Client: The site I want to bind on this archaeal TrmB N-terminal domain-containing protein mixes exposed aromatic rings with acidic and basic side chains. How can a minibinder cover the greasy parts without stranding the charges?

The target is: MAIQIRAIEELYVYLKQFGLTDYQAQGTAAVMILGKATAREVSKNTNIQMKHVHRTMQELGYFGLIETIETRPMLYIAKPDEVLERLIGMKEEKLEKLQSKREDLLGTIEDYQSSVKLTIEV

The starting binder is: SLEGLSGEEIHAAIIALSERAAADPELSGEKRKIARNIADLYRSIPPDTDAEYYASFYRRLEDFL

Structure prediction before any mutation:
């Protein structure tokens, strides 16, 4: 129990660096450590109240971090290697987008600087 | 800015952001699909009073999109 909760909290801190909300990082960490979890098991192992767990798990499913098995009760699955690959991939995509804008922004700045310089010299 | 908005107002803002993103041709098909799903989810649930969570989610969603 204590070792499991500690592992979830340590993973949670790491996952927040990927731009997840507090609930999303806690929920992802819990399902990754547990492997398969019900909403009740997620709530028990996190600070997420039961009334928020369903919404949080749906959000995570849409991001591709959690799989859902429609049993009674519903089961949430996270495979740690796939979750980390997805999160890293999302960060890589963001970095690539920022890098592609770098040259455009530099060109715009140079155009603006040239316009200001011409105005001042006149 | 989300400053001073209630949970209900931020809940509506999440829907508006998601619907705008779902229709944005500049976004990837994957991101547009995610945005559509988020909009549908939030339209299907009543707003609650957790303004802090909604604001956190709005900012994360805005950055992701």
């Amino acid at each position: 129990m204590a070792i499991q909760i500690r592992a979830i909290e340590e993973l949670y801190v790491y996952l927040k660096q990927f731009g997840l909300t507090d609930y999303q990082a806690q929920g992802t960490a819990a399902v990754m450590i547990l492997g398969k979890a019900t909403a009740r098991e997620v709530s028990k192992n996190t600070n997420i109240q039961m009334k928020h767990v369903h919404r949080t798990m749906q959000e995570l499913g849409y991001f591709g971090l959690i799989e859902t098995i429609e049993t009674r009760p519903m089961l949430y699955i996270a495979k740690p290697d796939e979750v980390l690959e997805r999160l890293i991939g999302m960060k890589e995509e963001k970095l690539e987008k920022l890098q592609s804008k770098r040259e455009d922004l530099l060109g715009t700045i140079e155009d603006y600087q040239s316009s200001v310089k011409l105005t001042i010299e006149v | 800015s989300l400053e001073g908005l209630s949970g209900e107002e931020i809940h509506a803002a999440i829907i508006a952001l998601s619907e705008r993103a779902a229709a944005d041709p500049e976004l990837s098909g994957e991101k547009r699909k995610i945005a559509r799903n988020i909009a549908d989810l939030y339209r299907s649930i009543p707003p609650d009073t957790d303004a802090e969570y909604y604001a956190s989610f709005y900012r994360r969603l805005e950055d992701f999109l």

Consultant: It approaches mainly with its second and third helices, which lie across target Y62 and F63 and reach the charges around them. All structures and outcomes here come from computer prediction, with nothing measured in a lab. Each trial is compared with the template, meaning the best design so far.

Client: What does L61->D do to the binder?

Consultant: It is computed to be strongly unfavorable. L61, in helix 3, only grazes target F63, yet with aspartate no reliable complex emerges. A charge may be costly beside that ring, or leucine may support the binder's own fold.

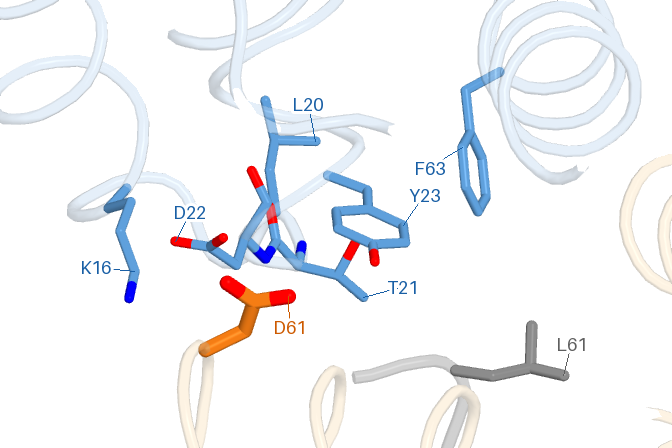
L61->D overlaid on the earlier pose near target L20, T21 and F63, with the old side chain gray, the new one orange and target residues blue. In every panel, a dashed line is a polar contact in that particular model; the text goes by what most predictions agree on, which may be fewer bonds.

Client: And I38->V?

Consultant: Expect a much weaker binder. I38, in helix 2, rests against target E59 and Y62, and the valine variant has no dependable placement. Valine is just one carbon smaller, which suggests a close fit here.

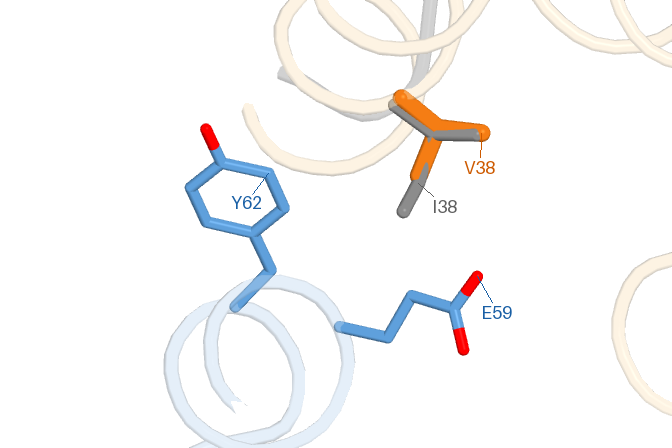
I38->V beside target E59 and Y62.

Client: What about L41->W/L65->V?

Consultant: The pair is computed to be very unfavorable, and the docking becomes uncertain. L41, in helix 2, lies against target Q58 and Y62, while terminal L65 has no consistent contact. Tryptophan may be too bulky, but this trial cannot separate the replacements.

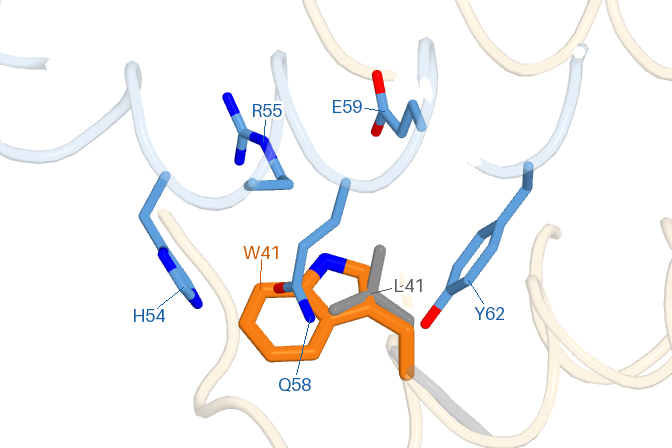
L41->W overlaid on the earlier pose near target Q58 and Y62.

Client: How does I34->K fare?

Consultant: A far weaker binder is expected. I34, in helix 2, covers target F63, and with lysine the prediction cannot settle on a pose. A flexible, charged chain is probably a poor substitute for that compact hydrocarbon.

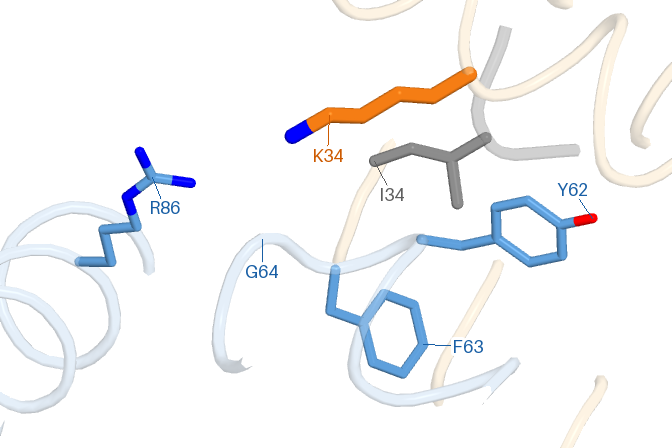
I34->K near target Y62, F63 and R86.

Client: And Y42->I?

Consultant: That is computed to be highly unfavorable. Y42, in helix 2, leans on target R55 and hydrogen-bonds to E59. Isoleucine offers neither the flat ring nor the hydroxyl, which may be why no trustworthy arrangement remains.

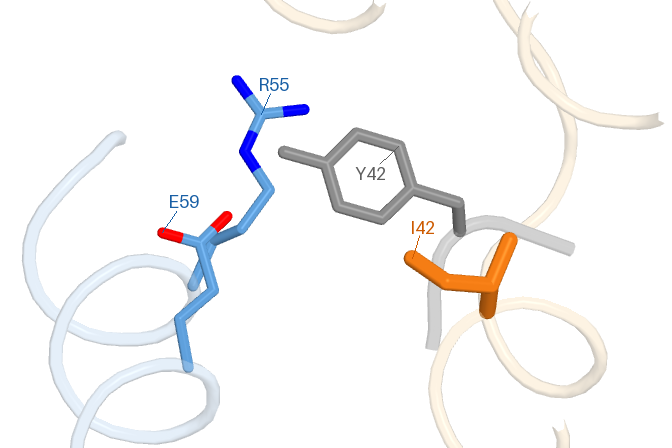
Y42->I beside target R55 and E59.

Client: What happens with F64->S?

Consultant: The variant is expected to bind much more weakly. F64, at the end of helix 3, nestles against target F63 and M90. Small, polar serine would leave that greasy patch uncovered, and the binder's position becomes unclear.

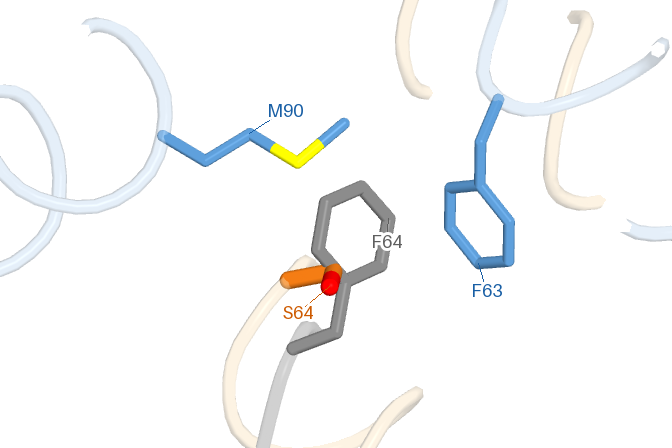
F64->S beside target F63 and M90.

Client: And Y53->E?

Consultant: This is expected to be a much stronger binder, and it becomes the template. Y53, early in helix 3, hydrogen-bonds to target T21 and E59 and touches T21, Y23 and R55. Glutamate gives up E59 and R55, keeps the rest, and adds a hydrogen bond to the Y23 backbone. Binder S56 also meets T21, while R60 leaves G19.

Client: Why would an acid suit that spot?

Consultant: Target Y23 lies near the start of a helix, where backbone NH groups lack partners and a partial positive charge builds up. The carboxylate plausibly caps that helix end.

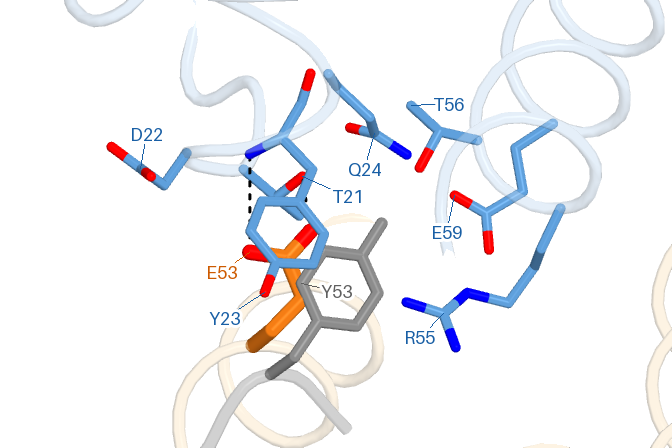
Y53->E among target T21, D22, Y23, R55 and E59.

Client: What about Y42->E/F57->V?

Consultant: Together they are computed to be strongly unfavorable, leaving no credible pose. Y42 normally engages target R55 and E59, and F57, in helix 3, contacts T21, E59 and F63. Glutamate could repel E59 and valine could leave a gap, but their shares are unknown.

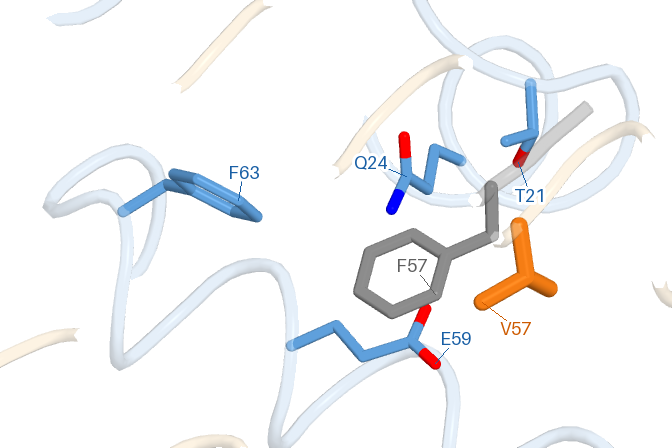
F57->V overlaid on the earlier pose near target T21, Q24, E59 and F63.

Client: How about A35->M/A51->E?

Consultant: The combination is computed to be favorable, and both replacements enter the template. Neither alanine has a steady target contact. M35, in helix 2, now brushes target F63, while E51, in helix 3, still makes no lasting contact. Methionine may extend the nonpolar surface and glutamate may help the helix, but neither can be credited alone.

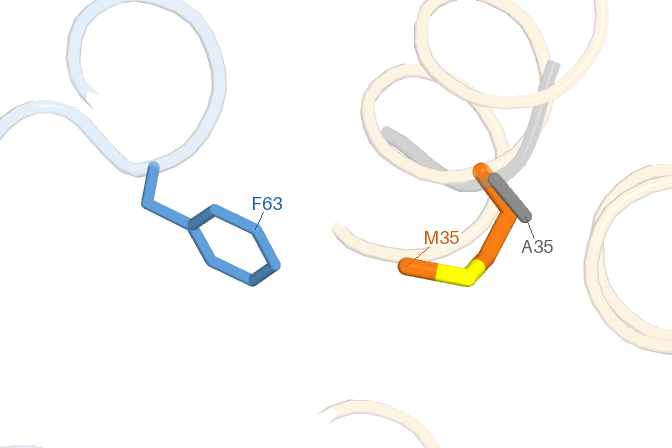
A35->M beside target F63.

Client: And L65->V by itself?

Consultant: It is computed to be about neutral, so the template keeps leucine. In this template the terminal residue hydrogen-bonds to target K97 through its backbone, which valine does equally well. That points toward L41->W as the trouble in the earlier pair, although the template has since changed.

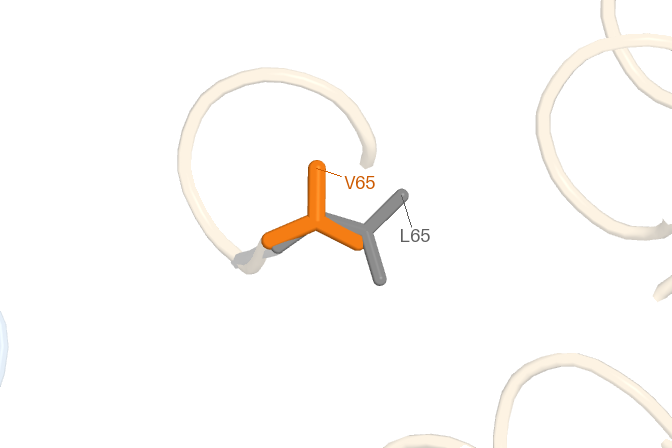
L65->V, with no target residue close enough to be drawn.

Client: What does D63->R do?

Consultant: It is expected to make a far weaker binder. D63, in helix 3, forms a salt bridge with target K94. Arginine instead hydrogen-bonds to the G19 backbone, holding K94 only through its own backbone. Those bonds apparently cannot offset a lost ion pair and a positive charge near lysines.

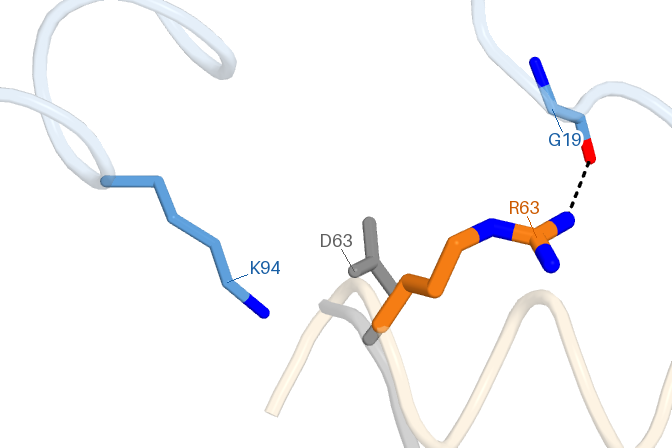
D63->R near target G19 and K94.

Client: And N37->G/Y42->L?

Consultant: The result is computed to be very unfavorable, with no well-defined complex. In helix 2, N37 rests on target Y62 and Y42 hydrogen-bonds to E59. Glycine removes a side chain and tends to loosen helices, while leucine cannot make that bond. Either could be responsible, though every tested variant lacking Y42 fares poorly.

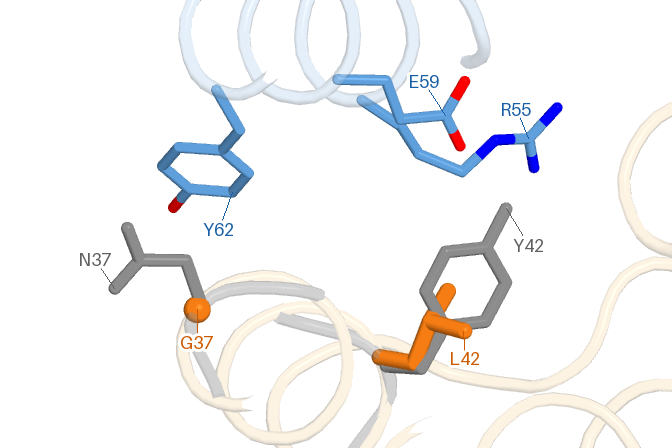
N37->G/Y42->L overlaid on the earlier pose near target R55, E59 and Y62.

Client: What about E30->D/F57->L?

Consultant: Predicted binding is essentially unchanged, and the template stays. E30, in helix 2, has a salt bridge with target R86, which the shorter aspartate scarcely reaches. Leucine at 57 keeps T21 and E59 but loses Q24 and F63. The thinner contacts do not explain the even result, but neither original side chain seems indispensable.

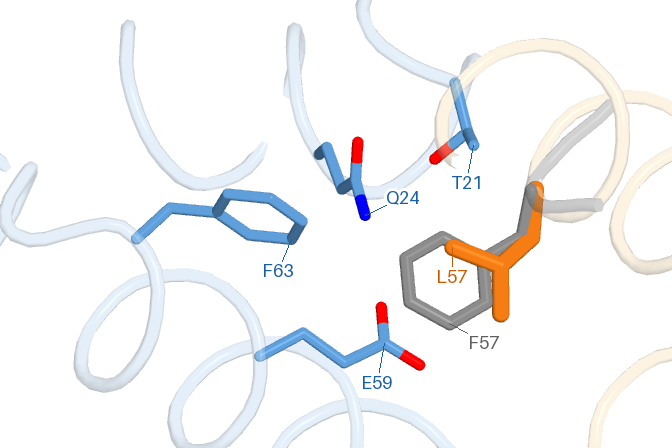
F57->L among target T21, Q24, E59 and F63.

Client: How does I34->V/D48->K turn out?

Consultant: A weaker binder is expected. Valine retains the contacts of I34 with target Y62 and F63. D48, in the loop between helices 2 and 3, hydrogen-bonds to target H52 and pairs with R55, and lysine does neither. Binder D50 and R60 also lose hydrogen bonds to Y23 and Q24, respectively. The charge reversal looks the likelier cause, although it is not isolated.

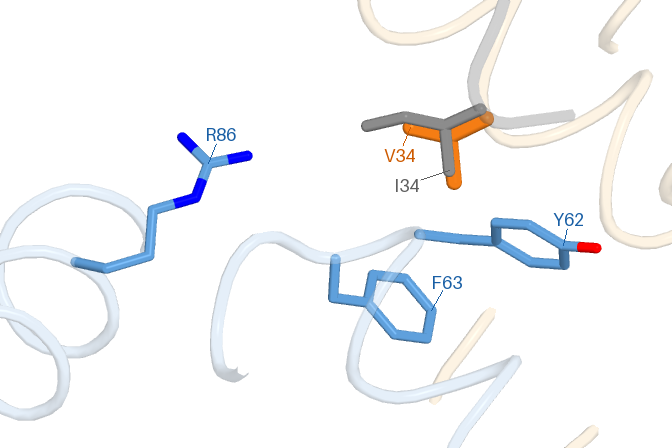
I34->V near target Y62, F63 and R86.

Client: And R60->F?

Consultant: This replacement is computed to be favorable and joins the template. R60, in helix 3, lies along target G19 and L20 and hydrogen-bonds to Q24. Phenylalanine gives up that bond, keeps both loop contacts and reaches F63. Binder M35 and I38 also settle against F63, so the ring seems to complete a hydrophobic cluster there.

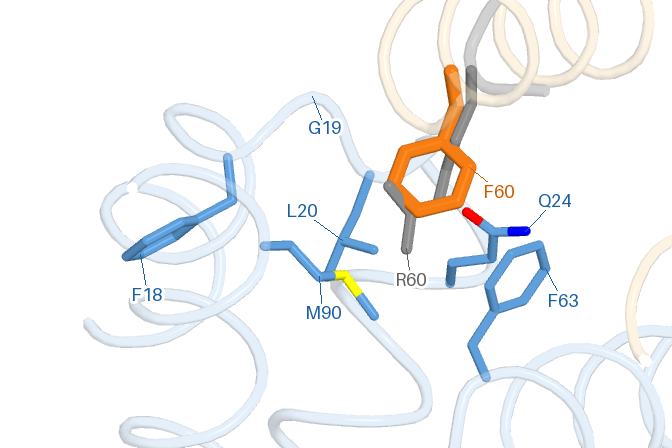
R60->F among target G19, L20, Q24 and F63.

Client: What happens with K31->R/Y54->P?

Consultant: The pair is computed to make little difference and is not kept. At 31, in helix 2, arginine preserves lysine's salt bridge with target E93. Proline at 54, in helix 3, drops a faint contact with R55. Binder D50 loses its hydrogen bond to Y23, and E53 loses one to the D22 backbone. Proline often strains helices, but perhaps does less harm this near the start of one.

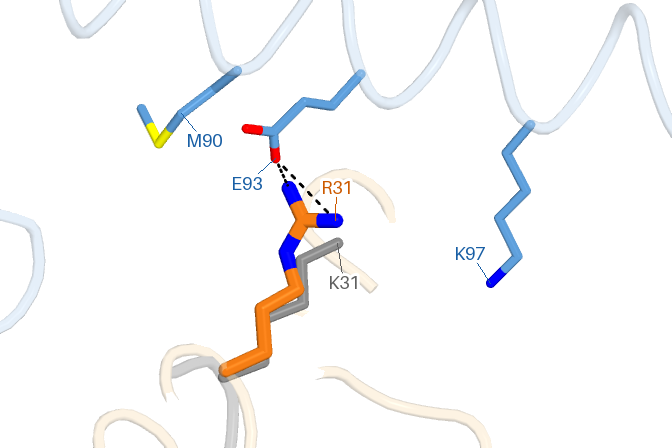
K31->R near target M90, E93 and K97.

Client: And D50->L?

Consultant: Binding is expected to stay about the same, so the template is unchanged. D50, in the loop before helix 3, touches target Y23 and hydrogen-bonds to it. Leucine trades that bond for contact with both Y23 and H52, while binder D48 loses its salt bridge to R55. The gains and losses may cancel.

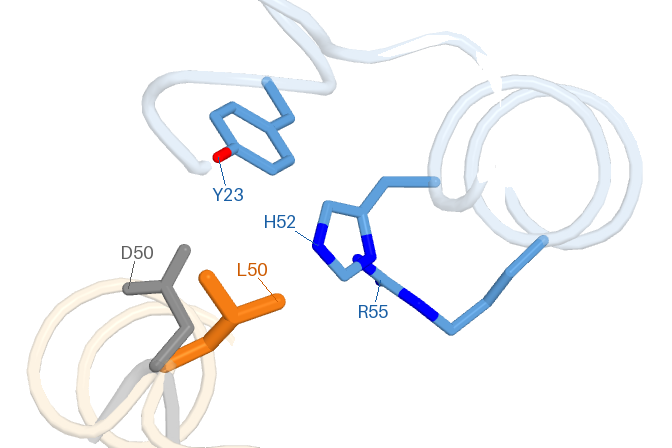
D50->L near target Y23, H52 and R55.

Client: Which design comes out best overall?

Consultant: The one carrying A35->M/A51->E/Y53->E/R60->F. It is expected to be a much stronger binder than the starting design, and its interface is predicted with confidence.

Its sequence is: SLEGLSGEEIHAAIIALSERAAADPELSGEKRKIMRNIADLYRSIPPDTDEEEYASFYRFLEDFL

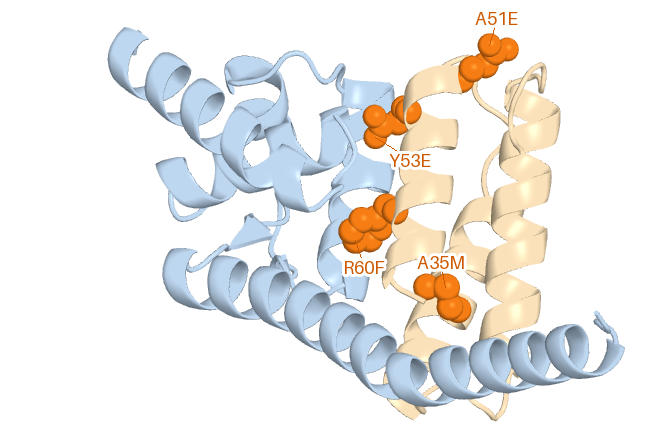
The whole final complex, with the target pale blue, the binder pale orange and side chains that differ from the start shown as orange spheres.

Client: So what does this target want from a binder?

Consultant: The predictions favor a hydrophobic center over target Y62, F63 and M90, supplied by binder I34, I38, L41, F60, L61 and F64, with M35 alongside. Around it they favor well-matched polar groups: tyrosine at 42 for target R55 and E59, glutamate at 53 for T21 and the neighboring backbone, and an acid at 63 for the lysines, K94 earlier and K91 in the final model. An acid at 48, facing H52 and R55, probably helps too. Positions 30, 31, 50, 54, 57 and 65 tolerate certain replacements, though most were tested in pairs.

The predictions argue against charges at 34 or 61, shrinking 38 or 64, replacing Y42, and a positive charge at 63. Less certainly, they also discourage a positive charge at 48 and extra bulk at 41.